The target is a DUF6894 domain-containing protein from Methylobacterium.

Target sequence: MPTRLYRFHCTDGHDLVVDLRGRRVPTLALVRLHAERVALELMLHGTRLDWSAWHVEVYDADGWSVMTKAFTDVRYDRRVAHDGGDAPWR

Starting binder sequence: MSIFDENFRYGGFIVAVLRKTIRYRLKDGSVATVRIYEYREDGKSRLLITVTHRHVMVPLLLEPSEDPREVARNILRDVFGIDPDEAEVEEE

The predicted pose of the binder on its target:
């Protein structure tokens, strides 16, 4: 199944966490899952306590916006969060 | 500076702080937005810009010698087909 490159930037409108590497993902459902994982990992490893203004902005390889996910809408799933092989900071 | 941890790394992610926004208002009423960010690399301050128009965003890490405004104008021309000299410019 063909994969496409997506970049998962995070921002609160002032600070920007830039995804320089990106991730090749075959479906939009998996893109959504990875966006949620990026948000969860940032919240777990960041020093910030209030993430209410933060969201993940996902872009395709050509720079087009694909989806936006507010950190407050991310649901924690222990199996997804602990599947460390796919964690972005590994 | 301990409160300013620019070396925060998450699998190829860089943390950057917004320093300036430049808006180019086009004749069709849309706005192209250039944002200039600062991040740290090896203890040195570096610049990153984003250029955004109509749901397309182009990020670029700048070389130390590059002028962010000139690079942004080139991106507007070359990637977005926007002539920055035809736009109304507003800086923050």

Every structure and outcome here is a computed prediction, not a laboratory measurement.

## Step 1: Val17→Arg

Val17, on the binder's first strand, rested against target His14. The predicted effect of Val17→Arg on binding was positive, and the variant became the working design. The pose shifted, and arginine kept the histidine contact while forming a salt bridge with target Asp15. The gain probably came from a side chain able to lie along one neighbour and pair with the other's carboxylate.

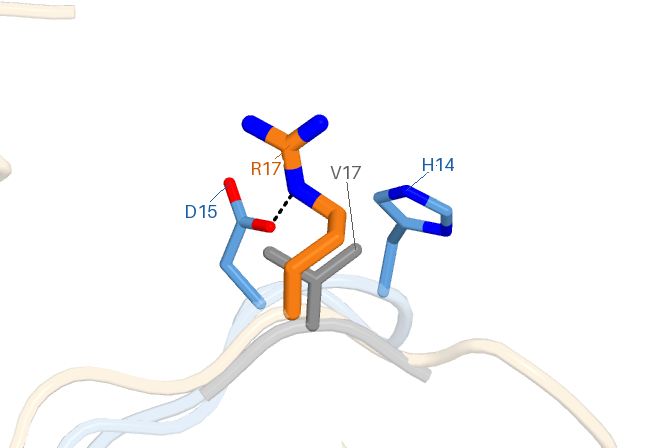
Val17→Arg beside target His14 and Asp15, with the old side chain gray, the new one orange and target residues blue. The close-ups each come from a single predicted structure, whose polar contacts are dashed; the text goes by what most predictions agree on, which may be fewer bonds.

## Step 2: Val15→Ile

On the same binder strand, Val15 packed against target Val17. The Val15→Ile variant's predicted affinity was maintained, and the working design kept valine. Isoleucine only grazed target Leu16 and Val17, so its extra carbon apparently found nothing useful to fill.

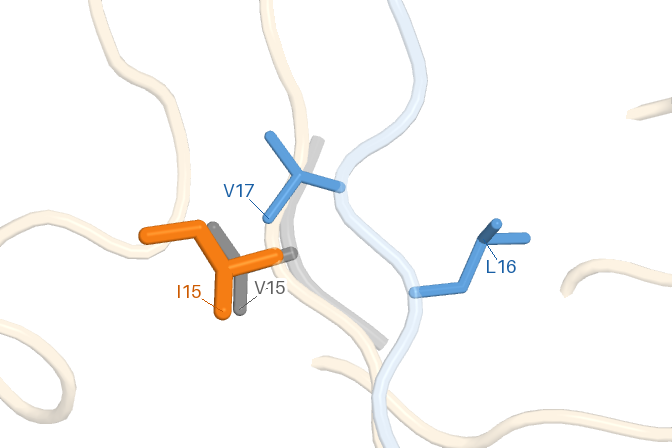
Val15→Ile with target Leu16 and Val17.

## Step 3: Leu48→Phe

Leu48 reached from the binder's third strand to target Val18. Leu48→Phe weakened modelled binding and was dropped. The ring touched target Leu16 as well as Val18, and binder Ile14 also settled against that valine. These added contacts do not explain the loss, though a rigid ring may fit here less comfortably than leucine.

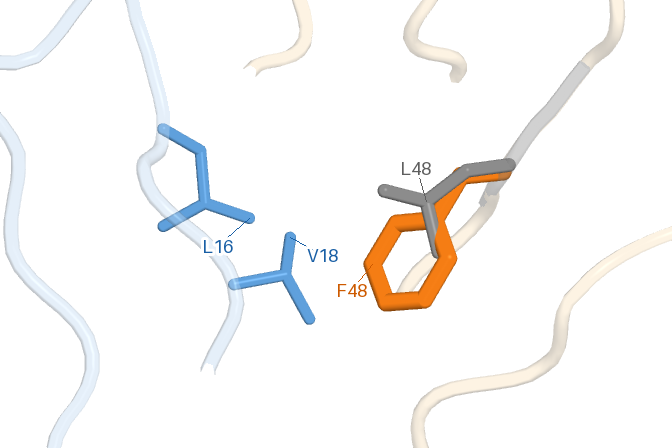
Leu48→Phe with target Leu16 and Val18.

## Step 4: Phe4→His

Phe4, in a binder loop, lay against target Asp15. Phe4→His was predicted to be neutral for binding and was not kept. Histidine made no lasting contact with the target, which suggests that the phenyl ring had contributed little beside that acidic residue.

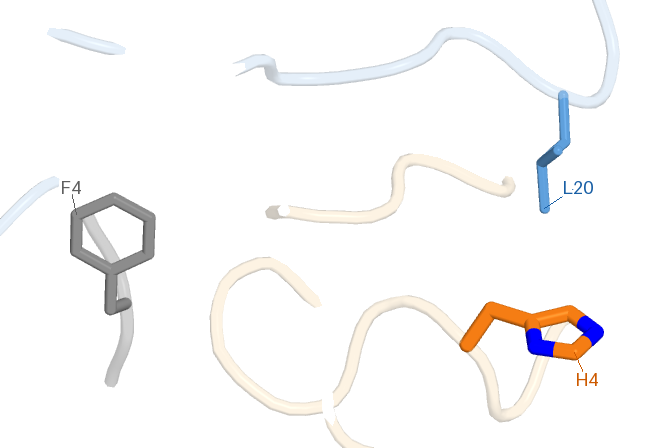
Phe4→His near target Leu20, with the old binder laid onto the new pose.

## Step 5: Phe4→Tyr and Leu48→Asp

Binder Phe4 touched target Asp15, while binder Leu48 covered target Val18. With Phe4→Tyr and Leu48→Asp present, the binder's hold was expected to loosen greatly, and both were discarded. No reliable pose emerged. Burying a carboxylate against valine is a plausible cost, but neither mutation was tried alone.

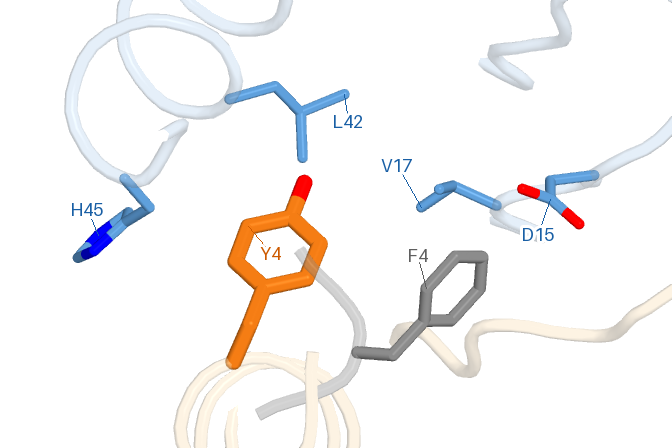
Phe4→Tyr laid onto the earlier design's pose, with target Asp15, Val17, Leu42 and His45.

## Step 6: Phe13→Met

Phe13, on the binder's first strand, sat against target Val17 and Asp19. The computed effect of Phe13→Met was neutral, so phenylalanine stayed. Methionine kept those partners and added target Val18 and Val38, while binder Gly12 lost a backbone hydrogen bond to target Arg21. A flexible hydrophobic chain seemed able to stand in for the ring.

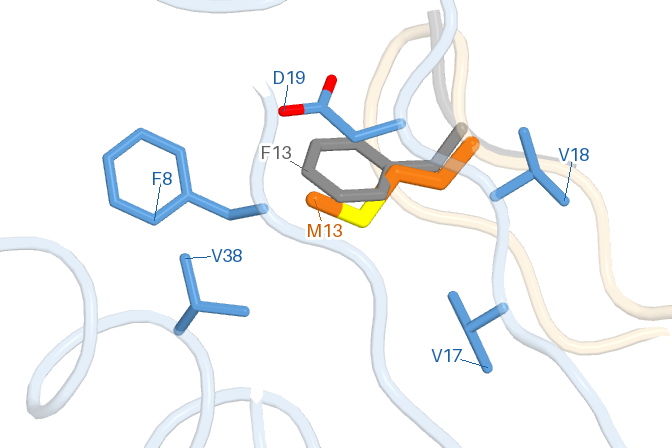
Phe13→Met among target Phe8, Val17, Val18, Asp19 and Val38.

## Step 7: Phe13→Asp and Ile14→Arg

Binder Phe13 contacted target Val17 and Asp19; its neighbour Ile14 touched target Leu20 and paired backbones with target Val18. Predicted affinity decreased with Phe13→Asp and Ile14→Arg, and neither was retained. The pose shifted, neither new residue held a steady contact, and binder Gly12 lost its backbone bonds to target Leu20 and Arg21. Charged side chains probably suited this largely hydrophobic stretch poorly, although their separate effects are unknown.

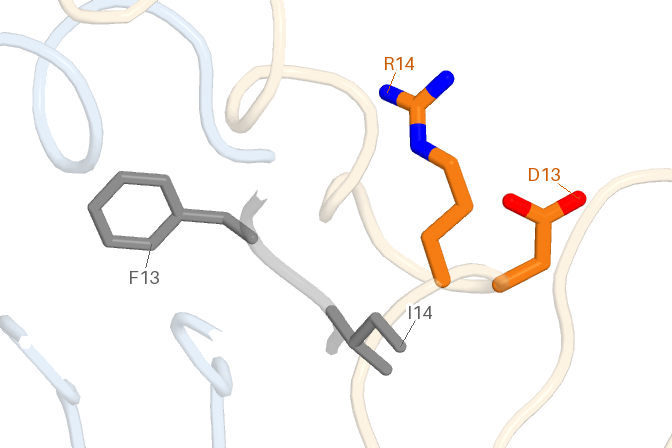
Phe13→Asp and Ile14→Arg, with the old binder laid onto the new pose and no target residue close enough to draw.

## Step 8: Gly11→Trp and Met57→Ile

The binder's loop residue Gly11 brushed target Arg21. Met57, on its fourth strand, packed against target His9 and Tyr59 and made a backbone hydrogen bond with target Gly63. Together, Gly11→Trp and Met57→Ile weakened predicted binding and were set aside. Tryptophan only skimmed target Arg21 and Glu41, isoleucine lost the histidine contact, and binder Gly12 lost its bond to target Arg21. Either a bulkier loop or isoleucine's shorter reach could have been responsible.

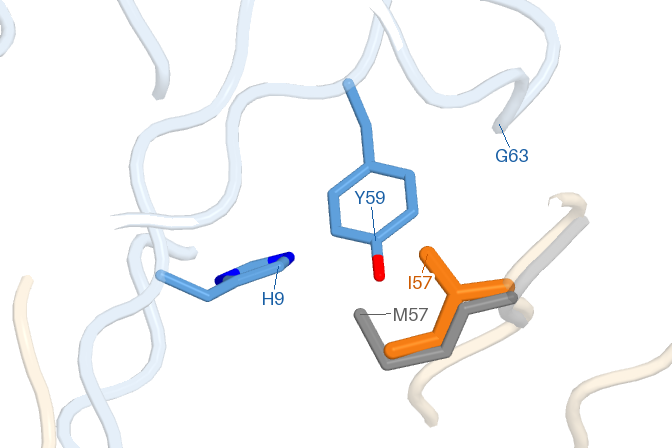
Met57→Ile with target His9, Tyr59 and Gly63.

## Step 9: Ile3→Ser

Ile3, near the binder's amino terminus, scarcely reached target His45. Ile3→Ser was neutral for modelled binding and was not adopted. Serine had no persistent partner, and contacts elsewhere were both gained and lost. The position appeared too peripheral for its hydrophobicity to matter.

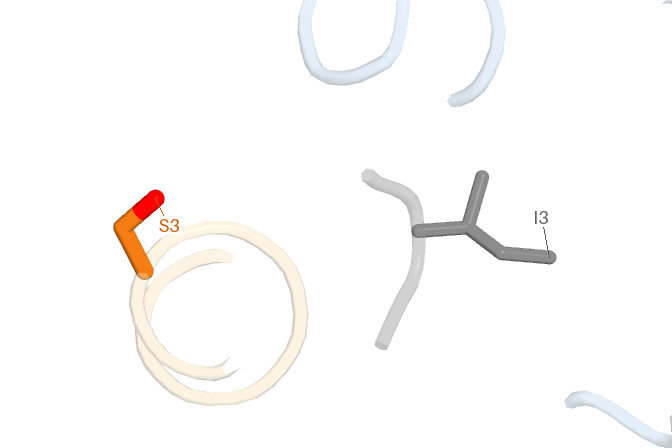
Ile3→Ser, with the old binder laid onto the new pose and no target residue within drawing range.

## Step 10: Tyr37→Trp

Tyr37, on the binder's second strand, leaned on target Leu16. With Tyr37→Trp in place, the binder's grip was predicted to hold, and tyrosine remained in the working design. Tryptophan touched target Asp15 as well as Leu16, but binder Arg17 no longer packed against target His14. The larger ring may simply have traded one contact for another.

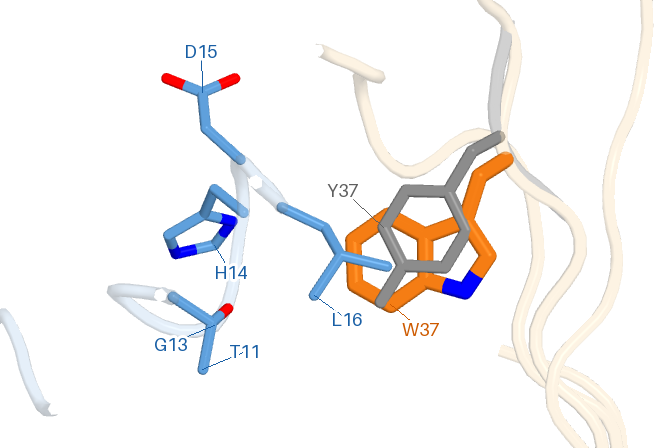
Tyr37→Trp with target Thr11, Gly13, His14, Asp15 and Leu16.

## Step 11: Tyr10→Glu and Ala16→Val

The binder's loop residue Tyr10 had no stable target contact, and Ala16, on its first strand, paired backbones with target Leu16. The predicted effect of Tyr10→Glu with Ala16→Val was positive, and both joined Arg17 in the working design.

Glu10 formed a hydrogen bond involving backbone with target Arg21. Val16 preserved the strand pairing and added packing against target Leu16 and Val18. As the pose shifted, binder Phe13 reached target Val38 and binder Ile14 packed against target Val18, while binder Leu61 left target Leu20. Valine favors strands and plausibly filled hydrophobic space that alanine left open, but the credit cannot be divided between the mutations.

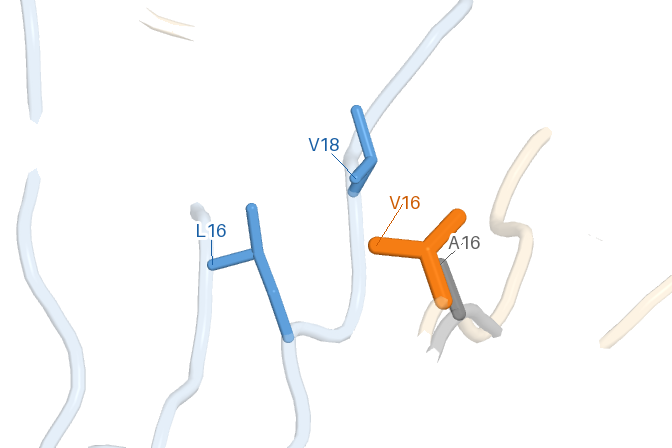
Ala16→Val with target Leu16 and Val18.

## Step 12: Lys44→Glu and Leu61→Gln

Lys44 and Leu61, on the binder's third and fourth strands, had no regular target partners at this point. Computed affinity was maintained with Lys44→Glu and Leu61→Gln, and neither was carried forward. Glutamate stayed out of contact and glutamine just grazed target Leu20, so both positions probably lay outside the important surface.

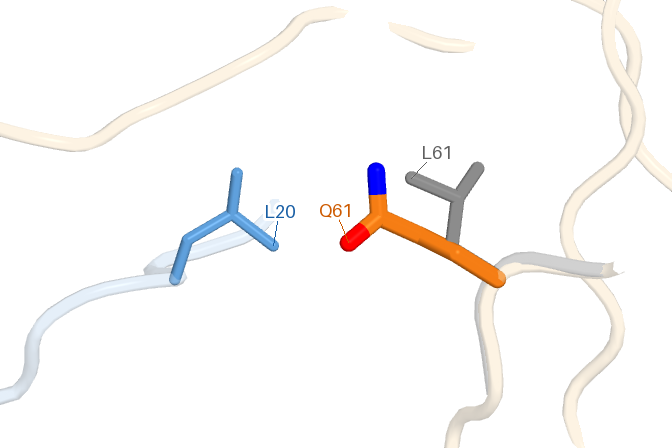
Leu61→Gln with target Leu20.

## Step 13: Tyr37→Val and His55→Leu

Binder Tyr37 covered target Leu16, and His55, in a binder loop, made a backbone hydrogen bond with target Ser65. Tyr37→Val with His55→Leu sharply weakened predicted binding, and the pair was rejected. The binder could not be placed with confidence. Valine may have been too short to replace an aromatic ring, or leucine may have disturbed the loop.

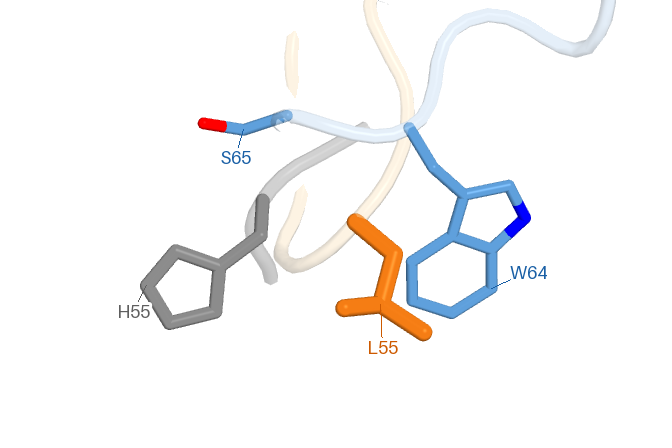
His55→Leu laid onto the earlier design's pose, with target Trp64 and Ser65.

## Step 14: Asp5→Lys

The binder's loop residue Asp5 sat near the like charge of target Glu41. Asp5→Lys was computed to be neutral for binding, leaving the working design unchanged. Lysine removed the apparent repulsion and lay against target His45. Water may already have screened the two acids, leaving little to gain.

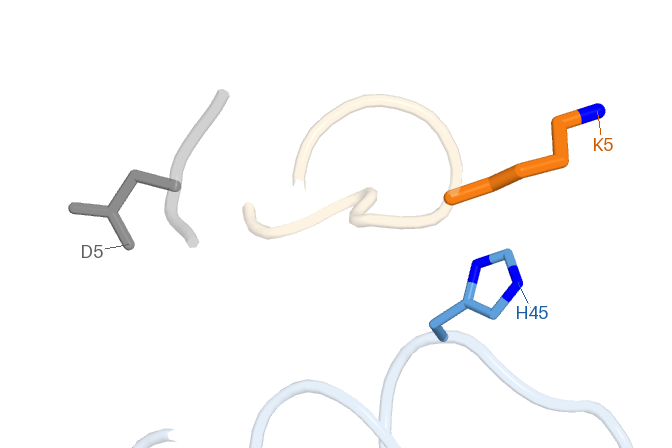
Asp5→Lys beside target His45, with the old binder laid onto the new pose.

## Step 15: Phe8→Trp and Leu61→Gln

From its loop, binder Phe8 nestled against target Val17, Glu41 and Leu42, whereas binder Leu61 had no steady partner. With Phe8→Trp and Leu61→Gln, the binder's hold was expected to loosen, and both were dropped. Tryptophan lost target Val17, and glutamine again brushed target Leu20. Because Leu61→Gln had been tolerated in step 12, albeit in another pair, an oversized ring at position 8 is the likelier cause.

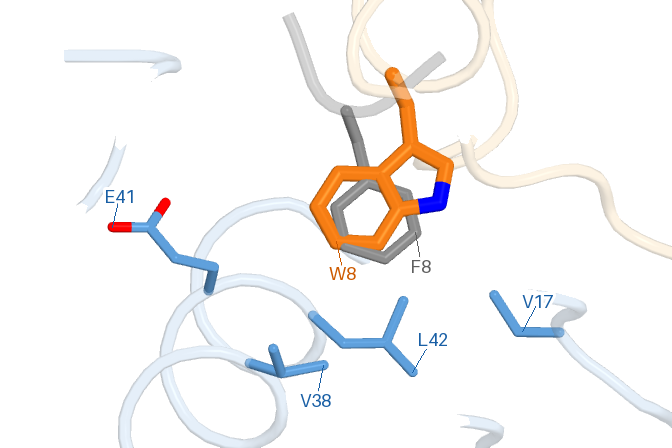
Phe8→Trp with target Val17, Val38, Glu41 and Leu42.

## Step 16: Arg17→Tyr

Binder Arg17 lay along target His14 and formed the salt bridge with target Asp15. The modelled effect of Arg17→Tyr was negative, so arginine stayed. Tyrosine hardly reached the aspartate, and binder Leu18 lost its backbone bond to target His14. Removing the salt bridge seemed to let this end of the strand pairing fray.

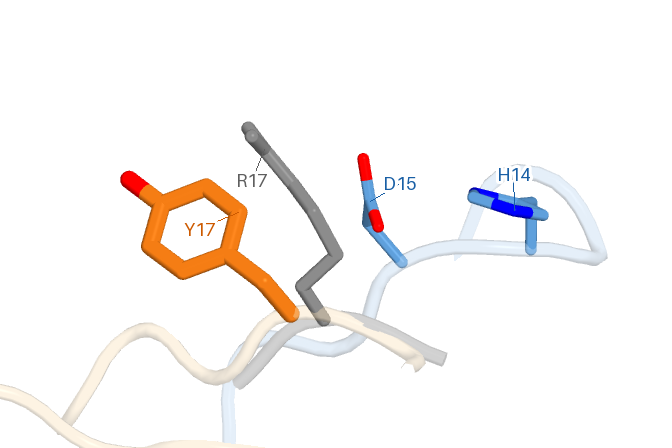
Arg17→Tyr with target His14 and Asp15.

## Step 17: Phe4→Ser and Arg17→Tyr

Binder Phe4 now rested on target Glu41, while binder Arg17 engaged target His14 and Asp15. Predicted affinity decreased with Phe4→Ser and Arg17→Tyr, and neither was kept. Serine found no stable contact, and the salt bridge and binder Leu18's backbone bond disappeared again. Arg17→Tyr alone had caused those same losses, so it probably sufficed to explain the result.

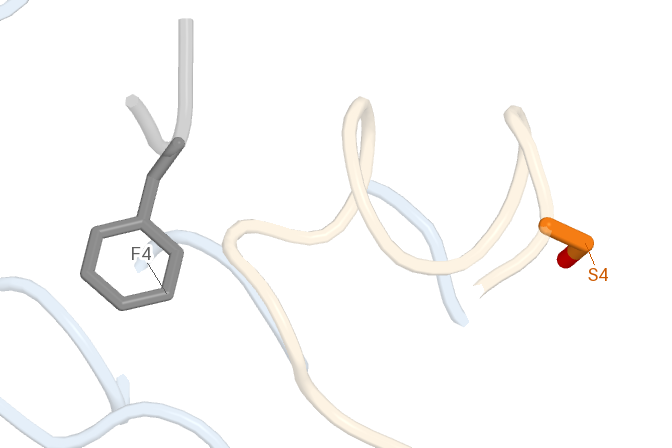
Phe4→Ser, with the old binder laid onto the new pose and no target residue near enough to show.

## Step 18: Gly12→Asn and Arg17→Pro

The binder's loop residue Gly12 made a backbone hydrogen bond with target Leu20, and binder Arg17 held target His14 and Asp15. Gly12→Asn with Arg17→Pro was strongly unfavorable for predicted binding and was discarded. Asparagine touched target Arg21 but lost glycine's bond, and proline only skimmed target Asp15. Binder Glu10 also lost its hydrogen bond, and binder Phe8 left target Leu42. Proline tends to disrupt strands, and the loop may need glycine's flexibility, so either or both could have contributed.

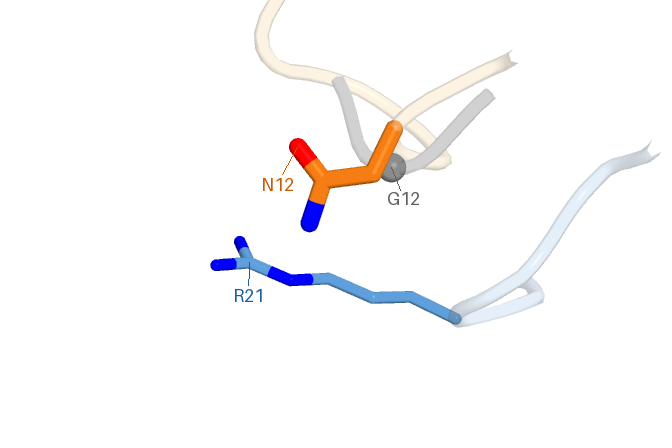
Gly12→Asn with target Arg21.

## Step 19: Arg17→Lys

Arg17→Lys put a different positive side chain at the binder position contacting target His14 and Asp15. With lysine present, the binder's hold was predicted to loosen, and arginine was retained. Lysine made no persistent contact, and binder Leu18 again lost its backbone bond to target His14. Charge alone appeared insufficient; arginine's longer reach and flat guanidinium group probably suited this site better.

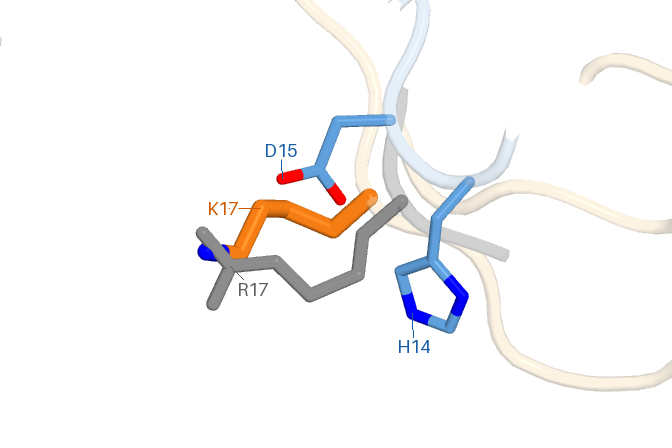
Arg17→Lys with target His14 and Asp15.

## The resulting design

The best design overall carried Tyr10→Glu, Ala16→Val and Val17→Arg. It was predicted to bind better than the starting design, with a confidently modelled interface.

Final binder sequence: MSIFDENFREGGFIVVRLRKTIRYRLKDGSVATVRIYEYREDGKSRLLITVTHRHVMVPLLLEPSEDPREVARNILRDVFGIDPDEAEVEEE

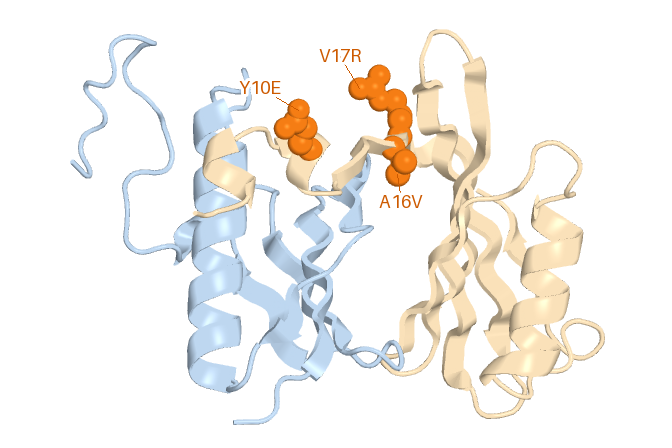
The final complex, with the target pale blue, the binder pale orange and side chains that differ from the start as orange spheres.

## What the predictions favored

The predictions favored a binder that paired its backbone with the target segment from His14 to Leu20. Binder Gly12, Ile14, Val16 and Leu18 bonded to target Leu20, Val18, Leu16 and His14, respectively. The clearest side-chain preference was arginine at binder position 17, opposite target Asp15, where valine, tyrosine and lysine all fared worse.

Around that pairing, the favored side chains were mostly hydrophobic and closely sized. On the binder, these were phenylalanine or methionine at 13, leucine rather than phenylalanine at 48, tyrosine or tryptophan at 37, and probably phenylalanine at 8. Valine at 16 was favored together with glutamate at 10. Binder His55, Val56 and Met57 formed a second patch against target His9, Tyr59 and Gly63 to Ser65, though their individual requirements were not isolated.

Binder positions 3, 4, 5, 15, 44 and 61 accepted some substitutions without predicted benefit. On the less certain evidence of paired mutations, the predictions argued against charges at 13, 14 and 48, proline at 17, replacing the glycines at 11 and 12, shrinking Tyr37, and introducing leucine at 55 or isoleucine at 57.